Mutations in a minibinder against bacterial PyrR

The binder covered a stretch of PyrR, the bacterial pyrimidine operon regulatory protein, where aromatic side chains on short helices adjoined a loop bearing leucines, with acidic residues around the edges. The structures and binding outcomes described here were all predicted by computer, and none was measured.

Target sequence: MITSVSELPDPEVLYQQLVLDVKQFIVEKNLQQPLIIGIRTGGAWLAQRLQAALNLPELGILDISFYRDDFDERGLSLQAKGSELPDSIEDRDIILVDDVLMSGRTIRAAMNEIFDYGRPTRIHLVCLLDIGQRQLPIQADLVGATLELKAGQKIKLSGPNPLALTLG

Starting binder, 82 residues: GREEFIRILRIVLRYAKRIHDERLIKRARKAIDELENGEQSPEELRVMMAYTKFLSRKVLRRFRDSNEPEINELRRFLKKHR

Structure prediction before any mutation:
């Protein structure tokens, strides 16, 4: 169980290990022209890095701000930046990237938004960290590390350079 | 600008009513009201553009095969503001 920041893994090291895993995954699954899509904000940082490391021509960025359940009560946030995806994602293999997987609700929202753009062949999920406490039947295909945190404790990724983890 | 967003949102509102999507109706009305009854900074207009695009996609998902002129106008708006 993690009780202090000094016990956290180095996210830069985790990212480097994850890059190798993603490369192997693409080969093993015979993915053709996968589209990397990152979820703002930490997932987008990781996705940008993965796109460069894999020398892929395209990158998608998702902003799930408008899918928040409390949106109608709060109004528009000036921090919302919108999504940036190719015009069509039809029949694409997608590698969806997020930084921290917990309840699964962010991933559900991201998938909803992806399908607003079209119908991909497949979505694979890659996360830097899995901290458990799932509320939906969602699992990543690849994770950098699985961590156990105390109840109520939160973890946050900062970046884009360097990547660092903090406990809240 | 804002007049374009209002025009697009009115299309969204008409189609939301046609499919009885109460949440989309509420969202479109609130966005129109906000644009008509206030002044927006450039940053606020950027957020409103992103939101107008988001709501437009909600309509287009339900009318994917339609060739209706207003549906084509939503498609053009999304293409213009990529």
């Amino acid at each position: 169980m993690i009780t202090s920041v000094s016990e956290l893994p180095d996210p830069e090291v985790l990212y480097q290990q994850l890059v190798l895993d993603v490369k192997q995954f693409i080969v093993e699954k015979n993915l053709q022209q996968p589209l990397i899509i990152g979820i703002r904000t930490g997932g987008a940082w990781l996705a940008q890095r993965l796109q460069a490391a894999l020398n892929l021509p395209e990158l998608g960025i998702l902003d799930i701000s408008f899918y928040r359940d409390d949106f109608d009560e709060r109004g528009l946030s000036l921090q919302a930046k919108g999504s940036e995806l190719p015009d069509s994602i039809e029949d694409r293999d997608i590698i969806l990237v997020d930084d921290v997987l917990m309840s699964g609700r962010t991933i559900r929202a991201a998938m909803n938004e992806i399908f607003d753009y079209g119908r991909p062949t497949r979505i694979h999920l890659v996360c830097l960290l899995d901290i458990g406490q799932r509320q939906l039947p969602i699992q990543a295909d690849l994770v950098g590390a699985t961590l156990e945190l105390k109840a109520g404790q939160k973890i946050k990724l900062s970046g884009p350079n360097p990547l660092a983890l903090t406990l809240g | 600008g804002r007049e374009e967003f209002i025009r697009i949102l009115r299309i969204v509102l008409r189609y939301a009513k046609r499919i009885h999507d109460e949440r989309l109706i509420k969202r479109a009305r609130k966005a129109i009201d906000e644009l008509e009854n206030g002044e927006q900074s450039p940053e606020e207009l950027r957020v409103m553009m992103a939101y107008t695009k988001f709501l437009s996609r909600k309509v287009l998902r339900r009318f994917r095969d339609s060739n209706e002129p207003e549906i084509n106008e939503l498609r053009r708006f999304l293409k213009k503001h990529r």

The binder's third helix lay across the target's Phe66, Tyr67, Phe71, Leu76 and Leu78 and continued toward Asp116 and Tyr117. Its second helix reached the target's Asp72. Every mutation below was made in the binder, on the incumbent, meaning the best design up to that point.

Design 1. Carrying lysine 30 to serine and glutamate 44 to leucine, the binder was predicted to bind about as well as the starting design, which remained the incumbent. Lys30, on the second helix, had hydrogen-bonded to the backbone of the target's Asp72, and serine made no lasting contact. On the third helix, Leu44 rested against the target's Leu78 as glutamate had. The lost bond and the more hydrophobic side chain either mattered little or offset each other.

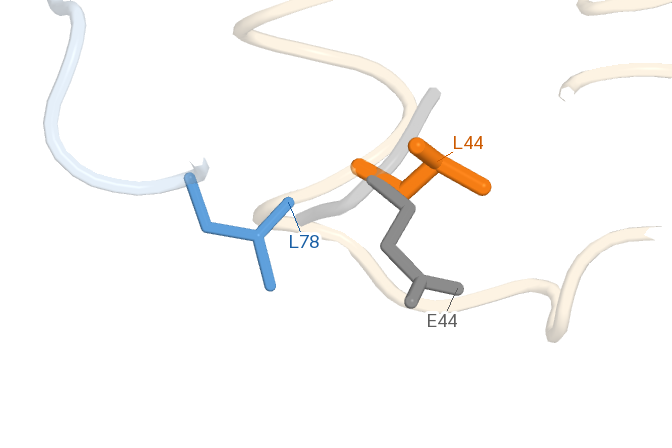
Glutamate 44 to leucine beside the target's Leu78, with the old side chain in gray, the new one in orange and the target in blue. Only one of the repeated predictions is pictured each time, with dashes for its possible hydrogen bonds; the discussion ignores those that don't recur across predictions.

Design 2. The computed effect of arginine 27 to leucine on binding was neutral, and the incumbent stayed. From the second helix, Arg27 had formed a salt bridge with the target's Asp72 and a hydrogen bond to the backbone of Phe66. Leucine could do neither and leaned on the target's Phe71 instead, apparently an even trade of polar for hydrophobic contact.

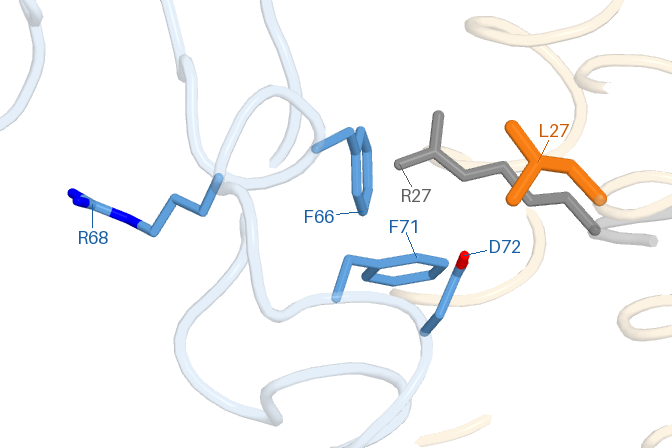
Arginine 27 to leucine near the target's Phe66, Phe71 and Asp72.

Design 3. With glutamate 43 to threonine and lysine 58 to glutamate, both on the third helix, predicted binding was severely compromised, and the pair was discarded. Glu43 had only grazed the target's Leu78, whereas Lys58 had packed against and hydrogen-bonded to Tyr67 and formed a salt bridge with Asp116. The variant could not be placed reliably on the target. Setting a negative charge beside Asp116 was the likelier cause, though neither mutation was tested alone.

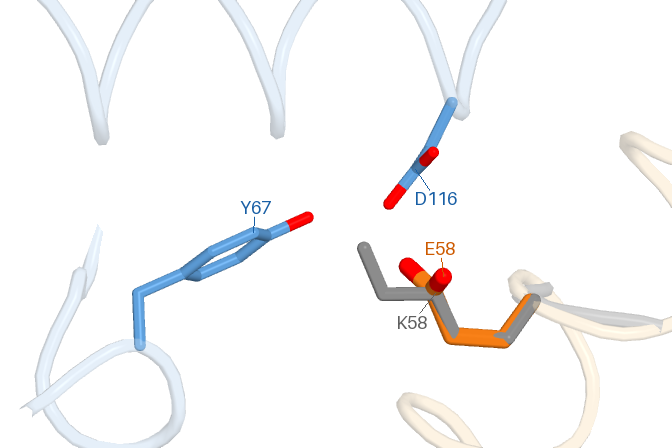
Lysine 58 to glutamate, laid onto the earlier design's pose, with the target's Tyr67 and Asp116.

Design 4. Carrying glutamate 43 to methionine and tyrosine 51 to glutamine, the binder was expected to be weaker than the incumbent and was dropped. Its position on the target was uncertain. Tyr51, in the middle of the third helix, had nestled among the target's Phe66, Phe71 and Leu76. A polar glutamine would plausibly fill that hydrophobic site less well than a ring, although the change at the peripheral position 43 could have contributed.

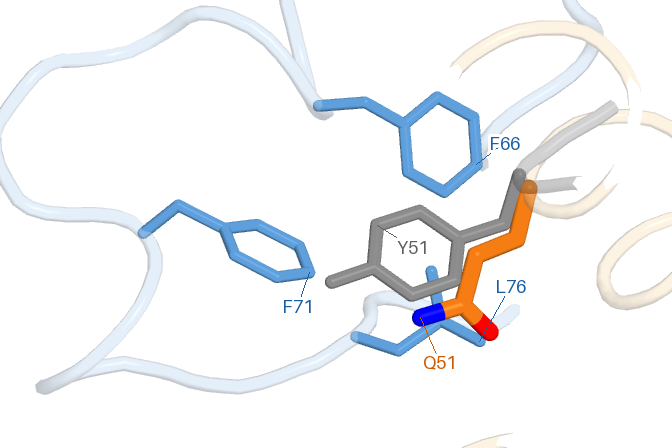
Tyrosine 51 to glutamine among the target's Phe66, Phe71 and Leu76.

Design 5. The effect of arginine 57 to serine and arginine 61 to tyrosine was a large reduction in modelled binding, so neither was kept. Late in the third helix, Arg57 had lain against the target's Tyr117 and hydrogen-bonded to it, while Arg61 had touched Phe115 and paired with Asp116. No trustworthy arrangement of the complex emerged. Removing both positive charges near an aspartate may have been costly, as may the bulk of the new ring.

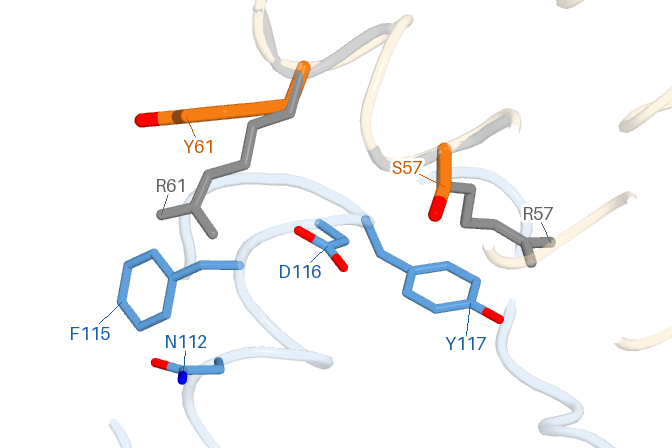
Arginine 57 to serine and arginine 61 to tyrosine, laid onto the earlier design's pose, near the target's Phe115, Asp116 and Tyr117.

Design 6. Mutating arginine 46 to serine left predicted binding essentially untouched, and the incumbent stood. Early in the third helix, Arg46 had hydrogen-bonded to the target's loop backbone at Leu78 and Ala80, and the short serine lost that hold. The binder's Val47 left the target's Leu76 and Leu78, and its Glu44 shifted from Leu78 to Leu76. The binder's Met48 and Lys30 gained packing against the target's Phe71 and Asp72, respectively, which may have compensated.

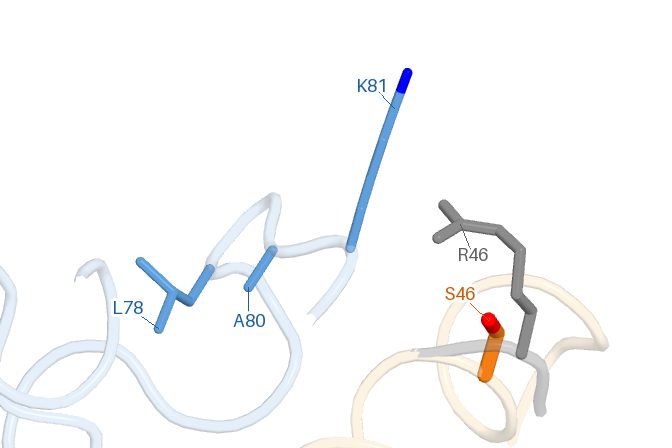
Arginine 46 to serine beside the target's Leu78, Ala80 and Lys81.

Design 7. Carrying arginine 82 to histidine, the binder was predicted to be no different in strength, and the mutation was not retained. This last residue of the chain had formed a salt bridge with the target's Asp87. Histidine hydrogen-bonded to the same aspartate and to the backbone of Leu85, suggesting that a polar partner served here as well as a full charge.

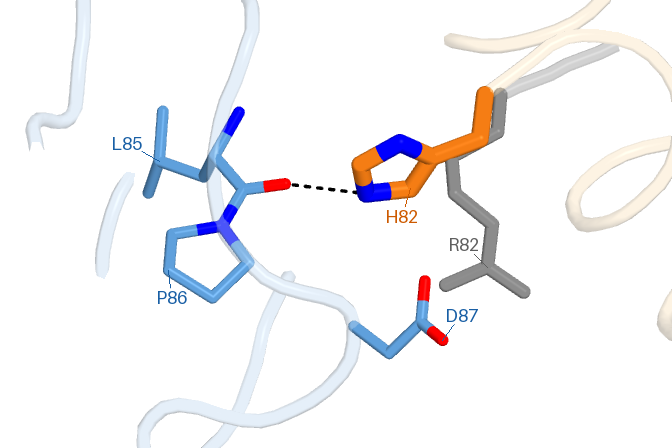
Arginine 82 to histidine near the target's Leu85 and Asp87.

Design 8. The modelled effect of arginine 61 to threonine was neutral, leaving the incumbent in place. Threonine gave up the packing on the target's Phe115 and the salt bridge with Asp116, but hydrogen-bonded to that aspartate's backbone. Arginine itself therefore seemed dispensable here. The loss in design 5 more probably came from position 57, from the tyrosine, or from the combination.

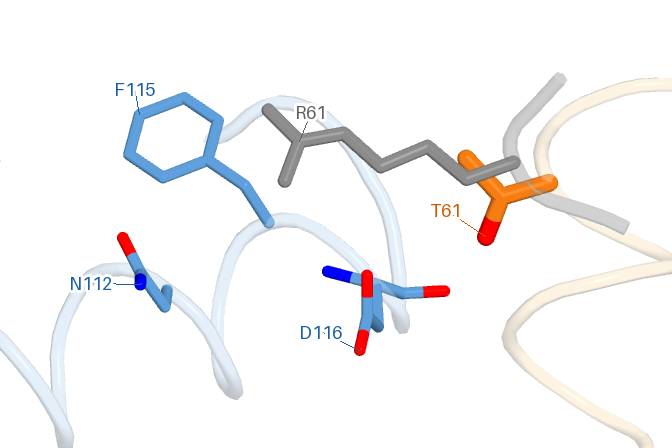
Arginine 61 to threonine beside the target's Phe115 and Asp116.

Design 9. With arginine 27 to valine, binding was expected to be much the same, and the incumbent again stayed. Valine lost the polar links to the target's Phe66 backbone and Asp72 and only brushed Phe71. The binder's Lys26 picked up a salt bridge with that aspartate, and its Lys30 packed against it. Neighboring basic residues could apparently stand in for Arg27.

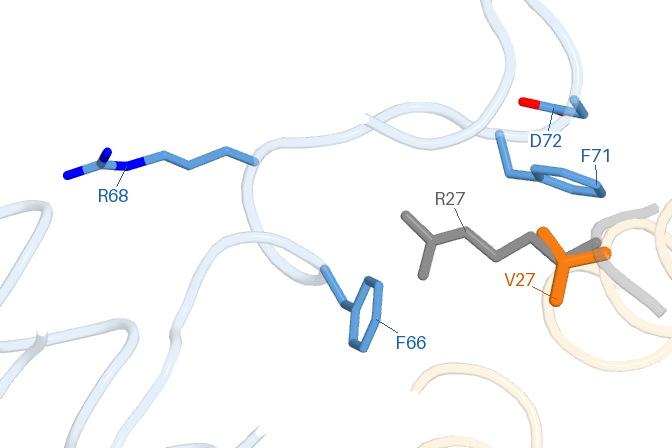
Arginine 27 to valine near the target's Phe66, Phe71 and Asp72.

Design 10. Carrying alanine 50 to leucine, the binder was predicted to be stronger, and it became the incumbent. From the middle of the third helix, alanine had touched only the target's Phe66. Leucine kept that contact and extended to the loop at Ala80, Lys81 and Gly82. The larger hydrophobic side chain probably filled space between the ring and the loop that a methyl group had left open.

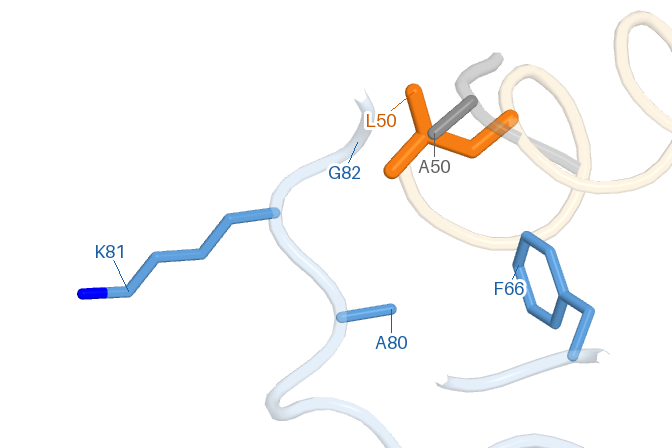
Alanine 50 to leucine among the target's Phe66, Ala80, Lys81 and Gly82.

Design 11. The effect of leucine 50 to tryptophan and tyrosine 51 to valine was a steep fall in computed binding, and both were discarded. The variant had no dependable placement on the target. Tryptophan may have been too large for the space by the target's Phe66 and Gly82, and valine too short to span Phe66, Phe71 and Leu76. As in design 4, the loss coincided with removal of the binder's Tyr51, but the causes could not be separated.

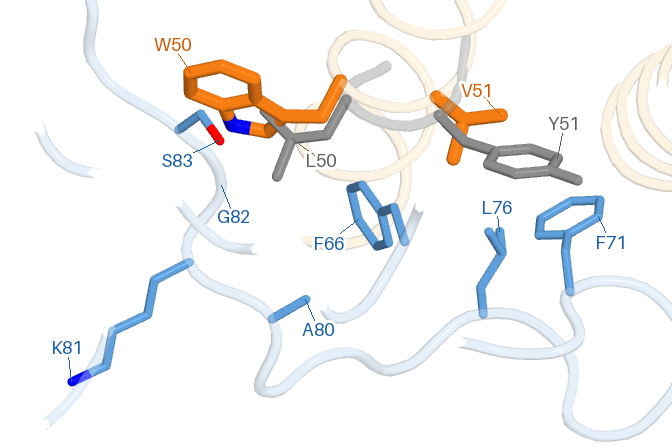
Leucine 50 to tryptophan and tyrosine 51 to valine near the target's Phe66, Phe71, Leu76 and the loop from Ala80 to Ser83.

Design 12. With arginine 23 to isoleucine and leucine 50 to glutamine, predicted binding was compromised, and the incumbent held. Position 23, on the second helix, had no persistent target contact in either the incumbent or the variant. Gln50 still met the target's Phe66 and Gly82 but lost Ala80 and Lys81, and the binder's Glu43 came away from the target's Leu78. A polar amide packing less fully than leucine was a plausible, though unisolated, explanation.

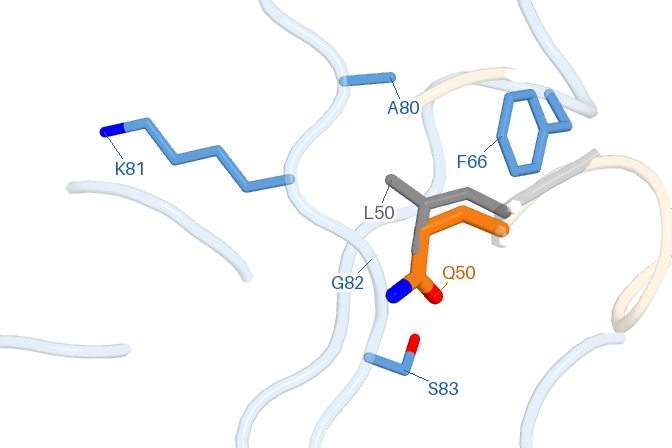
Leucine 50 to glutamine beside the target's Phe66, Ala80, Lys81 and Gly82.

Design 13. Carrying leucine 50 to methionine and arginine 64 to glutamate, the binder was expected to be far weaker and was set aside. Methionine kept most of leucine's contacts, missing only the target's Gly82. Arg64, in the loop after the third helix, had paired with the target's Glu90 despite lying near its Arg119, and glutamate made no stable contact. The binder's Arg61 also lost its salt bridge to the target's Asp116 and its packing on Phe115, bonding to the latter's backbone instead. The charge reversal looked the likelier cause, but methionine could not be cleared.

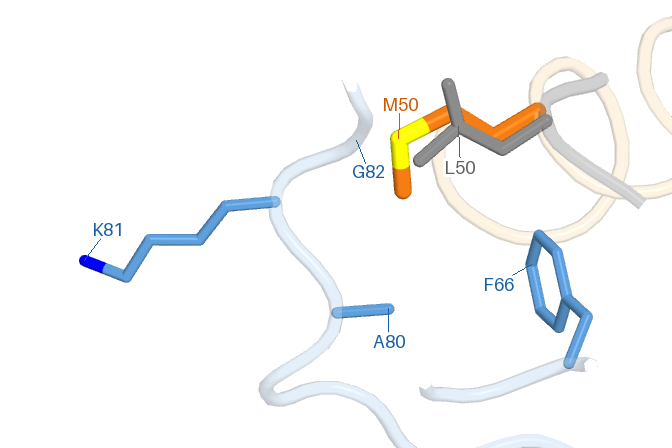
Leucine 50 to methionine with the target's Phe66, Ala80, Lys81 and Gly82.

Design 14. The predicted effect of phenylalanine 54 to proline was neutral, so the incumbent was kept. Although proline tends to disrupt helices, it sat in the third helix against the target's Phe66 and Tyr67, as phenylalanine had. The binder's Lys58 lost its hydrogen bond to Tyr67, and its Arg61 switched from the target's Asp116 to Glu90. A large ring did not appear necessary at position 54.

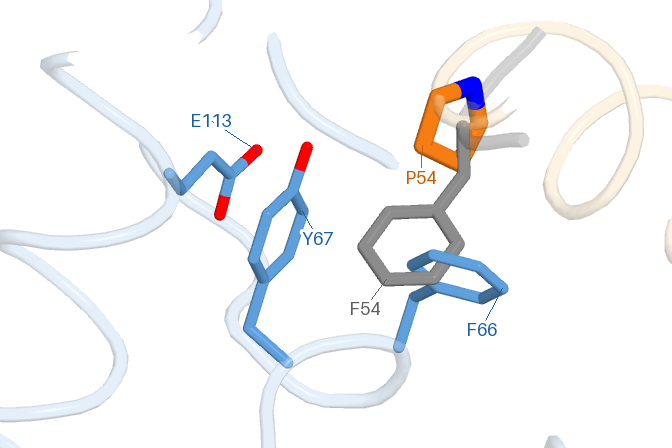
Phenylalanine 54 to proline beside the target's Phe66 and Tyr67.

Design 15. With glutamate 34 to histidine and methionine 48 to tyrosine, modelled binding was improved, and this design became the incumbent. On the second helix, Glu34 had made no regular contact, whereas histidine reached the target's Phe71 and Gly75. On the third, Tyr48 kept methionine's contact with the target's Leu76 and added Phe71. The binder's Arg27 and Tyr51 also engaged the target's Asp70, while its Arg46 lost a backbone bond to Leu78. Fuller enclosure of Phe71 may have helped, though neither mutation could be credited alone.

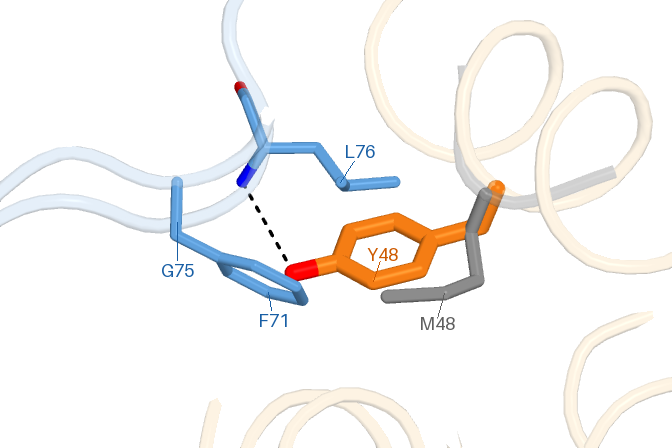
Methionine 48 to tyrosine near the target's Phe71, Gly75 and Leu76.

Design 16. Carrying lysine 30 to tyrosine and histidine 34 to leucine, the binder was predicted to be much weaker, and neither mutation was adopted. In the incumbent, both residues had packed against the target's Phe71. Tyr30 instead lay against the target's Gly75 and hydrogen-bonded to its backbone, and Leu34 made no sustained contact. The links from the binder's Arg27 and Tyr51 to the target's Asp70 also disappeared. Loosening this whole edge of the interface probably outweighed the new bond.

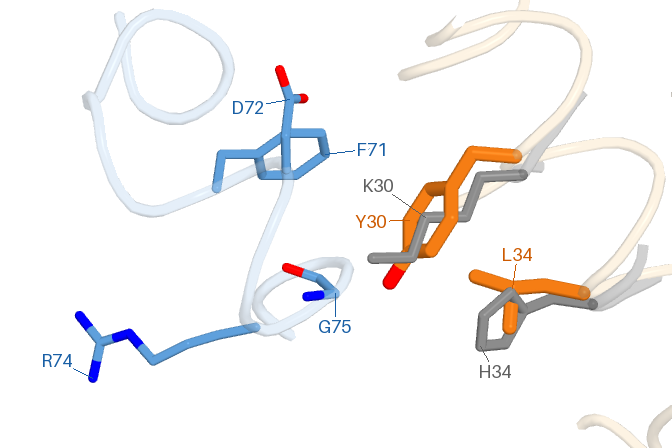
Lysine 30 to tyrosine and histidine 34 to leucine near the target's Phe71, Asp72 and Gly75.

Design 17. The effect of tyrosine 48 to glutamate and phenylalanine 54 to valine was an improvement in predicted binding, and both were carried forward. Glu48 kept the contact with the target's Leu76 but lost Phe71, and Val54 still touched Phe66 and Tyr67. The binder's Arg46 regained its bond to the target's Leu78 backbone, and its Val47 reached Ser77. The binder's Arg27 moved from the target's Asp70 and Phe66 backbone to Asp72, while its Lys30 left Phe71. Smaller side chains may have let the helix settle against the loop, but the contacts did not clearly explain the gain.

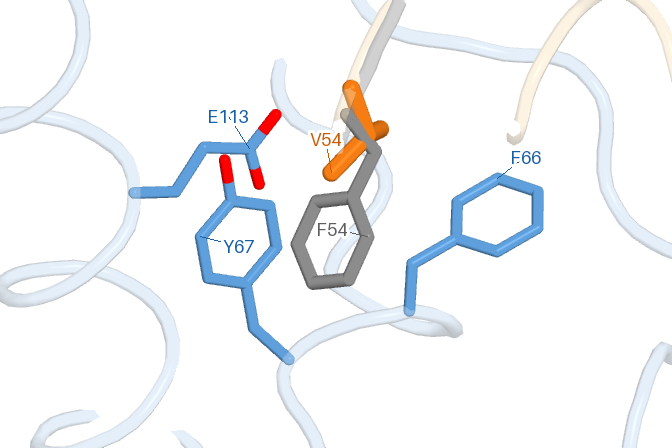
Phenylalanine 54 to valine beside the target's Phe66 and Tyr67.

Design 17 was the best overall and was predicted to bind far better than the start, with a confidently modelled interface. It differed from the start by glutamate 34 to histidine, methionine 48 to glutamate, alanine 50 to leucine and phenylalanine 54 to valine.

Final binder: GREEFIRILRIVLRYAKRIHDERLIKRARKAIDHLENGEQSPEELRVEMLYTKVLSRKVLRRFRDSNEPEINELRRFLKKHR

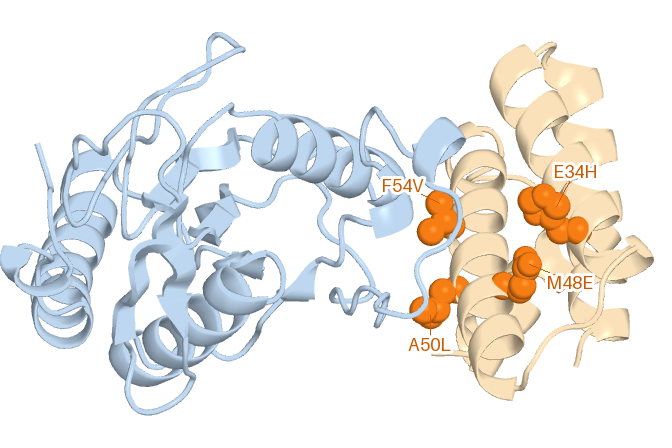
The final complex, with the target in pale blue, the binder in pale orange and the side chains that differ from the start as orange spheres.

The predictions favored a helix laying hydrophobic side chains across the target's Phe66, Tyr67, Phe71, Leu76 and Leu78. Leucine at binder position 50, spanning the target's Phe66 and the Ala80 to Gly82 loop, was the only mutation to improve predicted binding by itself. Beside it, the favored design kept Val47 and the aromatic Tyr51, while a compact nonpolar residue sufficed at 54. Position 48 met the target's Leu76 with varied chemistry. His34 entered with a gain and was replaced in a losing pair, but it was not among the final contacts, so its role remained uncertain.

Around that core, the predictions favored the binder's Arg57 against the target's Tyr117, Lys58 toward Asp116 and Arg64 toward Glu90. Binder positions 27, 46, 61 and 82 each tolerated losing arginine. The changes to avoid were acidic residues at 58 or 64, loss of the ring at 51, glutamine or tryptophan at 50, and replacing Arg57 and Arg61 together or Lys30 and His34 together. Each of these cautions came from paired mutations, so the individual causes remained inferences.